Substitutions in a minibinder against a mycobacterial NUMOD4 domain-containing protein

The target is a NUMOD4 domain-containing protein from Mycobacterium.

Target sequence: MAQAASSMTFLSMAADDTEVWLPVCGYESHYEISNLGRHRGLPRQVRACPNGVERTRIVPGGILVPMRRRESDRWRIKLYRSNTPQHFDLAAVVLATFRSPAPTPDHYAQHIDGNFDNCRLENLRWALRDAAEAAV

Starting binder sequence: MEEKIKNLKNFLYYFAKQAPKDNPEEVSKLVDEAFKKFVSDPTEENGEKLLEIMMKYYGEYPGKENFKYLLKEILK

Computed backbone of the complex, before any changes:
Amino acid sequence: MAQAASSMTFLSMAADDTEVWLPVCGYESHYEISNLGRHRGLPRQVRACPNGVERTRIVPGGILVPMRRRESDRWRIKLYRSNTPQHFDLAAVVLATFRSPAPTPDHYAQHIDGNFDNCRLENLRWALRDAAEAAV
Amino acid sequence: MEEKIKNLKNFLYYFAKQAPKDNPEEVSKLVDEAFKKFVSDPTEENGEKLLEIMMKYYGEYPGKENFKYLLKEILK
Repeated sequence: MAQAASSMTFLSMAADDTEVWLPVCGYESHYEISNLGRHRGLPRQVRACPNGVERTRIVPGGILVPMRRRESDRWRIKLYRSNTPQHFDLAAVVLATFRSPAPTPDHYAQHIDGNFDNCRLENLRWALRDAAEAAV
Repeated sequence: MEEKIKNLKNFLYYFAKQAPKDNPEEVSKLVDEAFKKFVSDPTEENGEKLLEIMMKYYGEYPGKENFKYLLKEILK
């Protein structure tokens, strides 16, 4: 019988692909990020004035697509606050949301397996830039 | 509604998987009982009880504010 919830033990029920959504700091009510490295917009009310006529409508939320220029680049996301965009490193937002803010400005979000496409929380850690990397 | 409860459940499952090694079965029972109580009777009091258990065993980050957010999304 496949009733995993009947065990009542959270440890016995946890799956590697369990997805949790938490609010991005500073963007509560607008954006969430998941432990699997996805980000989404939340449903929100939008005022628009097409042809000078004011309207209010609900813009549905949805999964958003991260950006990069080249396949060798890290993924970045663009979030809006008060119609002002700001760009963030996707892996860093995952870590800041689910674990802790960067301990110092010299920490970066490191992909443990070296694969930038794998932004799952368990593949990420805060790491210090070493002197050799900082010299480059 | 149901997505928000599922998200809270997934949050609890995820952090129970990462719980400290000491007494993980007992902690899981406490969390499960408090979660079921909150789902069956969603009040601010039952939400605070669940929050207290999670903060006691899982610490501050990603905890207190994120839990409050998730609980408030259900209590609306």

All structures and binding effects described here are computed, not measured.

The first design carries N7R and F11Y, and here the substitutions sharply lower predicted binding. In the binder's first helix, N7 rests against target W21 and hydrogen bonds to its backbone, while F11 lies on target V20 and L22. Arginine may be too long to keep that hydrogen bond, but the variant cannot be placed reliably and the two changes cannot be separated. The starting binder remains the parent sequence.

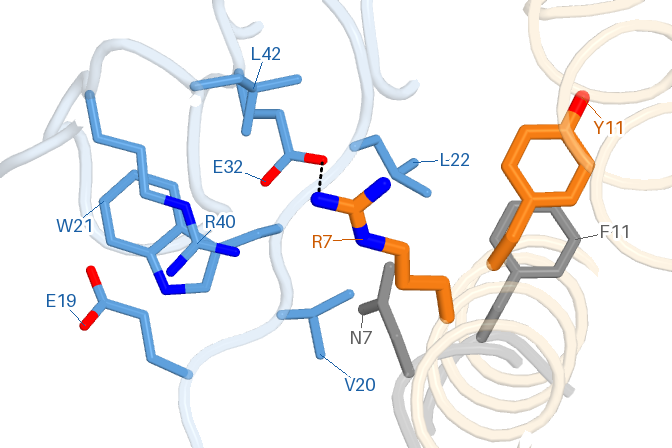
N7R and F11Y near target V20, W21 and L22, with old side chains gray, new ones orange and target residues blue. The close-ups each come from a single predicted structure, whose polar contacts are dashed; some don't hold up in repeat predictions, and the text doesn't count them.

The N7D, K9F, Y61E, N66D variant shows much poorer predicted binding. In the parent, binder N7, Y61 and N66 hydrogen bond to the backbone of target W21, A96 and T97, respectively, while K9 only grazes the target. Carboxylates normally cannot donate hydrogen bonds, which may matter, though no dependable complex emerges to show it.

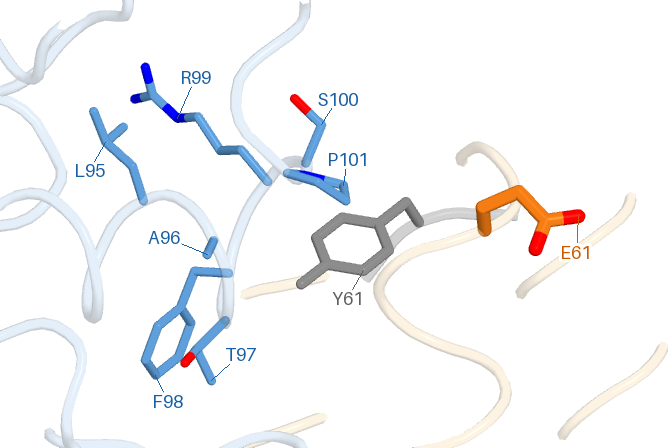
Y61E laid onto the parent's pose, near target A96, F98, R99 and S100.

Following F15R and N66H, the binder is predicted to bind far more weakly. Binder F15 only brushes target F98, so it may mainly support the binder's own fold, a role arginine would fill poorly. Histidine could also disturb the fit of N66, in the fourth helix, against target L22 and T97. The variant's placement is uncertain.

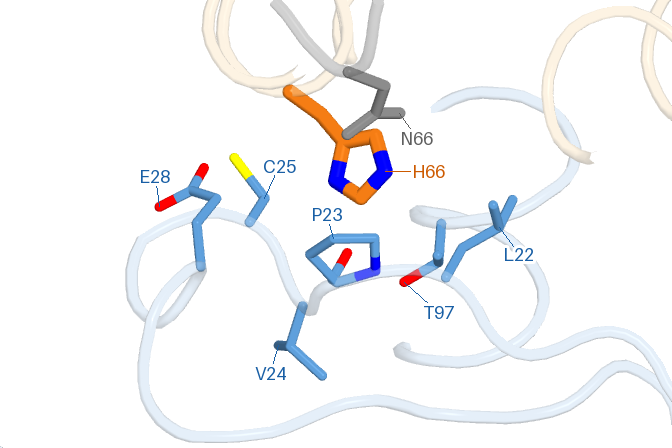
N66H near target L22, P23 and T97.

Here N10L, K36N, Y61E and Y69L greatly lower predicted binding, leaving no credible pose. Binder K36 has no lasting contact, but the other substitutions remove the side chains that hydrogen bond to the target's E19 backbone, A96 backbone and E32. Leucine cannot take over such polar roles, a plausible part of the loss.

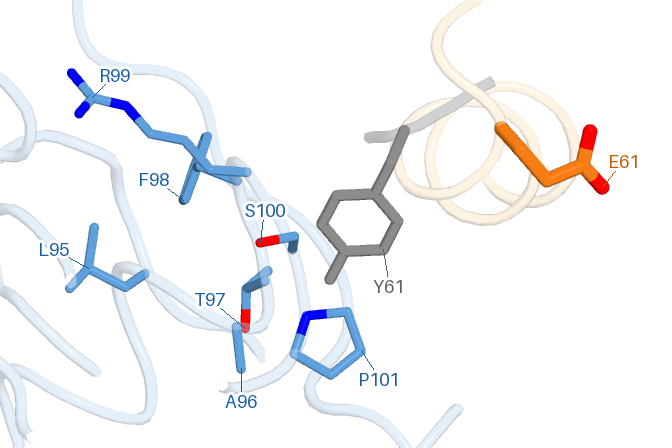
Y61E laid onto the parent's pose, beside the target stretch from L95 to P101.

The F11L, Y13F, S28D, K36A variant shows poorer predicted binding. The binder's new leucine still meets target V20 and L22, F13 spreads over target F10, L11, A14 and T18, and D28 moves from target T9 to L11. Position 36 stays out of contact. Elsewhere, binder L12 leaves target F10 and binder Y69 loses its hydrogen bond to target E32, which may outweigh the new contacts.

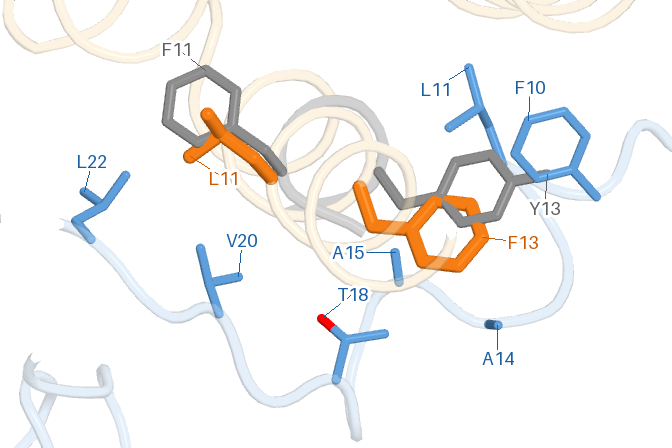
Y13F and F11L among target F10, L11, T18, V20 and L22.

Following Y13K and P62V, the binder is predicted to bind about as strongly as before. Binder K13 keeps the tyrosine's contact with target F10 but not M13, and V62, in a loop, gives up the proline's contact with target F98. Neither original side chain seems essential here. With no gain, the parent sequence stays.

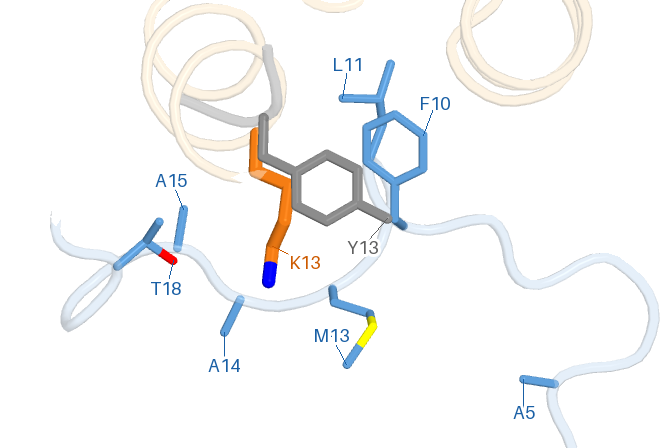
Y13K near target F10, L11 and M13.

Here F11Y and S28Q raise predicted binding. Binder Y11 keeps an aromatic ring on target V20 and L22, and Q28, in the second helix, reaches target L11 as well as T9. Binder Y13 also gains a hydrogen bond to the target A15 backbone. Glutamine's longer reach may help, though neither change is tested alone. Since F11Y is tolerated here, N7R becomes the likelier cause of the first design's loss. This design becomes the parent sequence.

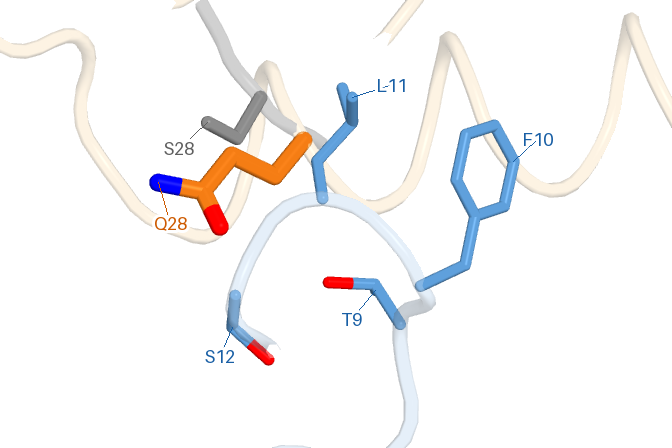
S28Q near target T9, F10, L11 and S12.

The E3Q, N10G, L12I, L70P variant shows much poorer predicted binding and has no reliable placement. Glutamine cannot keep binder E3's salt bridge with target R40, and glycine removes the side chain that meets target T18 and E19. Isoleucine reshapes a contact with target F10. Glycine and proline also tend to destabilize helices, so the binder's fold may suffer.

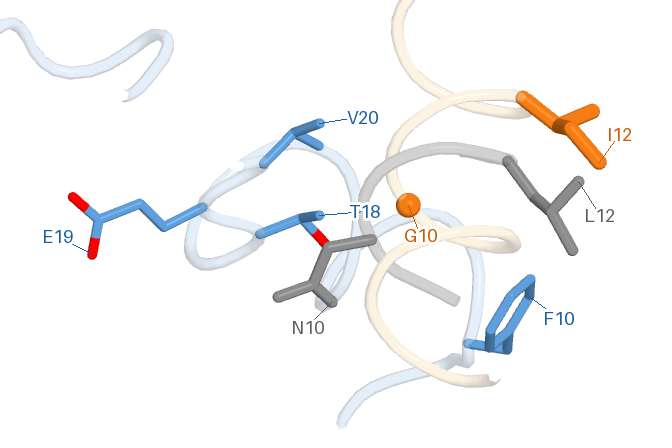
N10G and L12I near target F10, T18, E19 and V20.

Following Q18L and D32E, the binder is predicted to bind more weakly. Binder position 18 makes no lasting contact with either side chain, and the longer glutamate at 32 keeps target F10 but loses T9. Binder Y13 lets go of target A15, while Q28 and N66 gain hydrogen bonds to target T9 and T97. This mixed exchange does not clearly explain the drop.

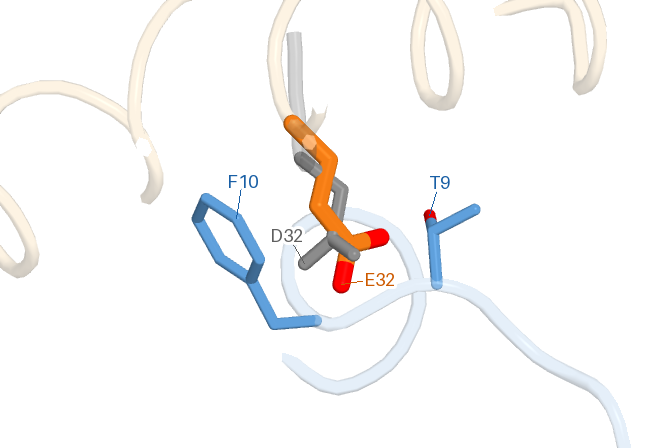
D32E beside target T9 and F10.

Here Y13L and A16T keep predicted binding roughly steady. Binder L13 lies against target F10 and L11 without the tyrosine's hydrogen bond to the A15 backbone, and T16 only skims target L11, which alanine touched more fully. That hydrogen bond therefore looks dispensable. The parent sequence is unchanged.

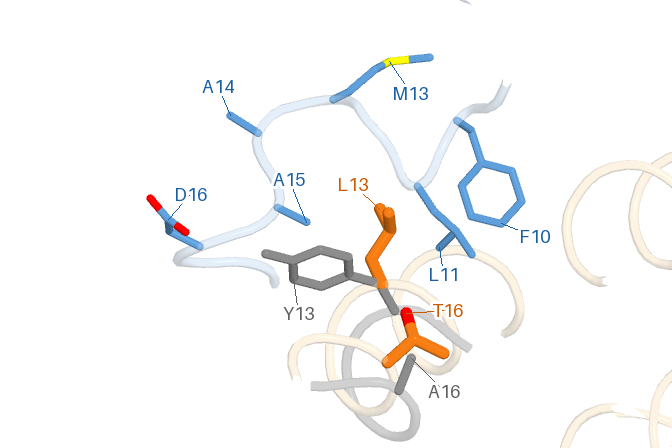
Y13L and A16T near target F10, L11 and A15.

The N7S, E25R variant shows poorer predicted binding. The shorter serine hydrogen bonds to the backbone of target E19 instead of W21, and binder R25 hardly reaches target M8. The whole binder shifts: its N10 moves from target T18 and E19 to A15 and D16, and its E3 loses the salt bridge with target R40. This suggests that N7 helps hold the first helix in register along the target strand.

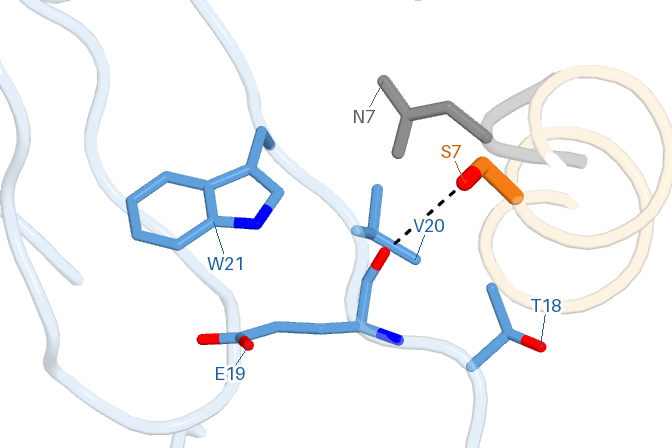
N7S near target E19, V20 and W21.

Following E25K and Y69D, the binder is predicted to bind far more weakly, with no well-defined complex. Binder E25 has no stable contact, whereas Y69 covers target P23 and hydrogen bonds to target E32. Aspartate removes the ring and would bring negative charge toward that glutamate, making Y69D the more likely cause.

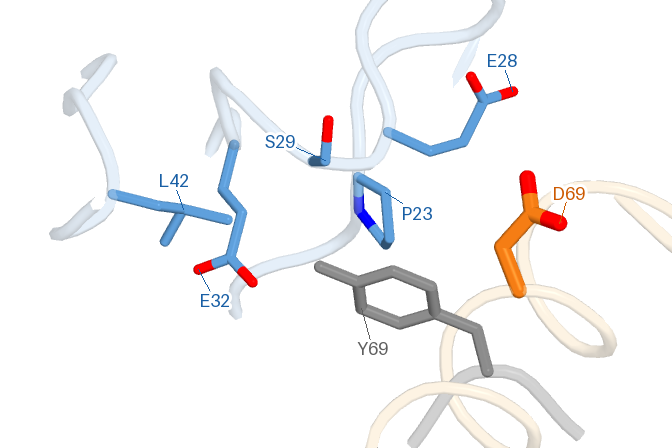
Y69D near target P23, E28 and E32.

Here N10Q, E25M, V31I and F35Y sharply lower predicted binding. In the parent, binder N10 bonds to the target E19 backbone, and V31 and F35 both touch target F10. Apart from E25M, these are conservative changes that add a little bulk, perhaps too much for snug sites. Without a trustworthy pose, this remains a guess.

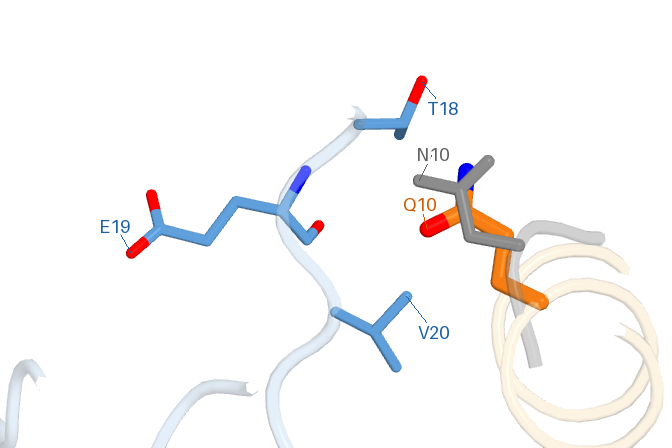
N10Q near target T18, E19 and V20.

The K9L, N10E, A16E, Q28D variant shows much poorer predicted binding, and its position on the target is unresolved. Binder K9 originally leans on target F10, and A16 and Q28 on target L11. The substitutions bring acidic groups beside that leucine and near target E19, where poor hydration or repulsion could be costly.

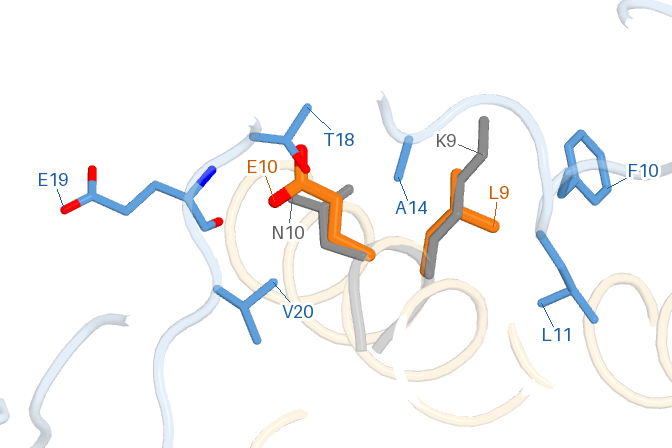
N10E and K9L near target F10, L11, T18 and E19.

Following Y13K, Y14L, Q18L and D32E, the binder is predicted to bind more strongly. Binder Y14 touched target F98 and L121, and leucine keeps both while adding M13, V20 and N35. Binder L18 now reaches target L121, K13 keeps target L11, and E32 keeps target F10. The other substitutions appeared in neutral or weaker designs, so Y14L is a plausible driver, perhaps by fitting this largely hydrophobic patch better and bringing L18 into range. It is not tested alone, however. All four pass into the new parent sequence.

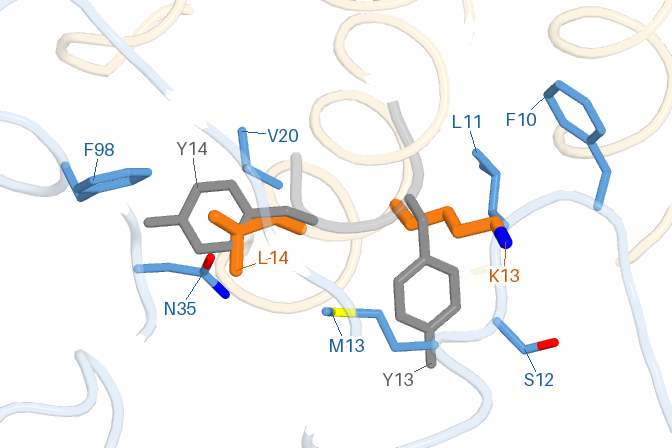
Y14L and Y13K among target L11, M13, V20, N35 and F98.

Here L12I, L14V, Y58N and Y69E greatly lower predicted binding, and the binder finds no convincing placement. Valine is shorter than binder L14 and may underfill the same patch, while isoleucine alters the contact with target F10. Binder Y58 and Y69 lose rings that lie on target L11 and P23, and an acid again faces target E32. Any of these could contribute.

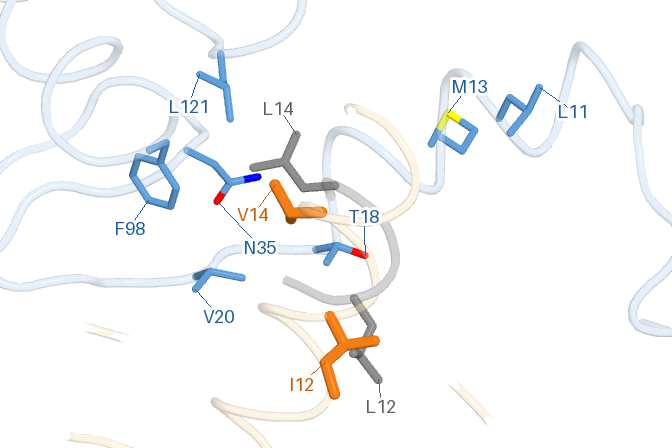
L14V and L12I near target M13, V20, N35, F98 and L121.

The K13Y, Q28N, F35L, N66Q variant shows much poorer predicted binding. Binder Y13 adds contacts with target A14 and T18, L35 still meets target F10, and Q66 keeps target L22 and T97. The shorter N28 still touches target L11 but loses glutamine's hydrogen bonds to target T9 and the L11 backbone. Lost reach may contribute, though the contacts hardly account for so large a fall.

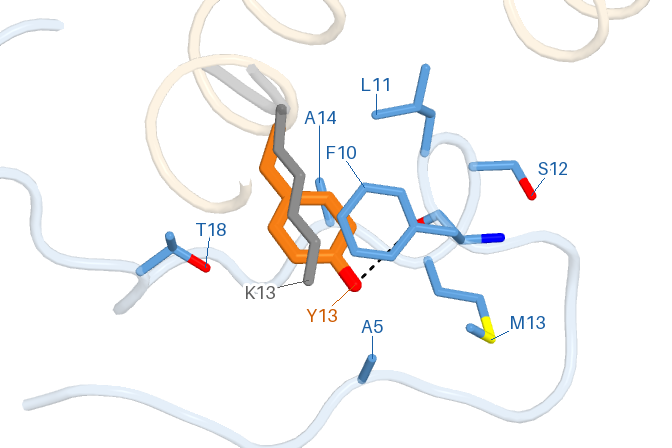
K13Y near target F10, L11, A14 and T18.

Following N7A, L14F, K17R and E32I, the binder is predicted to bind far more weakly, and its pose is unreliable. Alanine cannot make binder N7's side-chain hydrogen bond to target W21, and phenylalanine may fit position 14 less well than leucine. The other changes alter contacts with target M13 and F10, so no single cause can be assigned.

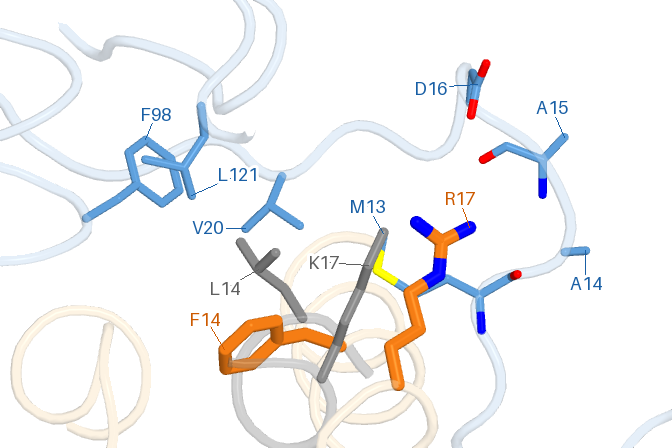
L14F and K17R laid onto the parent's pose, near target M13, D16, V20 and F98.

Here A19F and Y61G raise predicted binding. Neither binder loop residue holds a lasting contact in the current parent. The new F19 lies against target R99, where an aromatic ring can suit the arginine's long side chain and positive charge, while G61 only grazes it. Binder P62 also gains contact with target F98, although N10 loses its bond to the target E19 backbone. Glycine may make room for the ring, but the two effects are not separated. Both substitutions are kept.

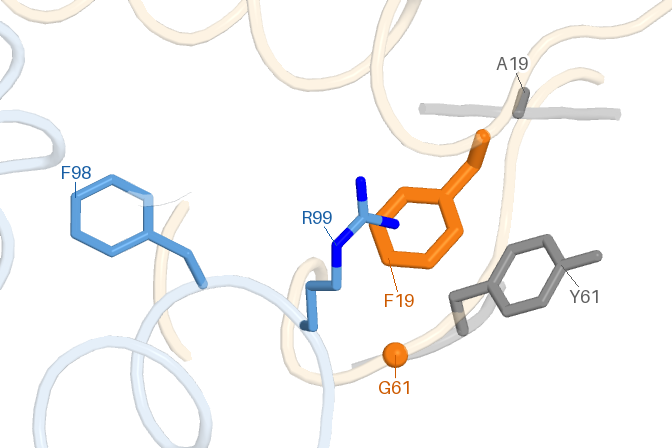
A19F and Y61G beside target F98 and R99.

This design is the best overall, with a confidently modelled interface and far better predicted binding than the start. It carries F11Y, Y13K, Y14L, Q18L, A19F, S28Q, D32E and Y61G.

Final binder sequence: MEEKIKNLKNYLKLFAKLFPKDNPEEVQKLVEEAFKKFVSDPTEENGEKLLEIMMKYYGEGPGKENFKYLLKEILK

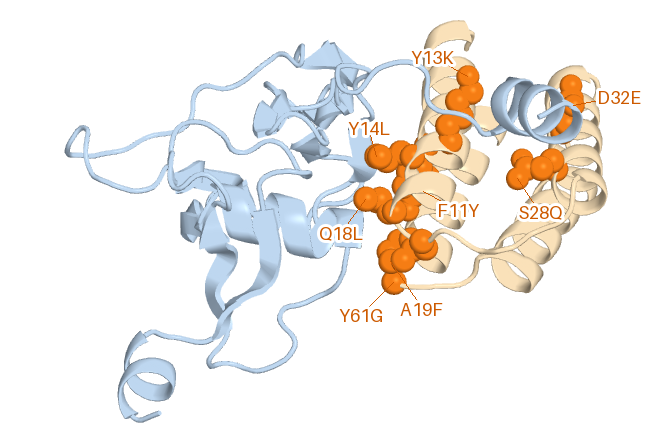
The whole final complex, with the target pale blue, the binder pale orange and side chains that differ from the start as orange spheres.

For this target, the predictions favor hydrophobic coverage held in place by hydrogen bonds to its backbone. Along the target stretch from V20 to P23, they favor binder N7 bonded to W21, an aromatic ring at 11, and Y69 over P23, with binder N66 bonded to nearby target T97. Around target M13, V20, F98 and L121, they favor leucines at binder positions 14 and 18, with F19 and P62 against target R99. Target F10 and L11 are best covered by nonpolar side chains such as binder V31, F35 and Y58, together with the long Q28. Binder K17 adds a salt bridge to target D16, while position 13 tolerates quite different side chains.

The predictions disfavor replacing binder N7, N10 or N66, shortening Q28, putting acids at position 69 or beside target L11, and introducing glycine or proline within helices. Because every design changes several residues at once, these preferences are best read as expectations about combinations, each still to be tested one position at a time.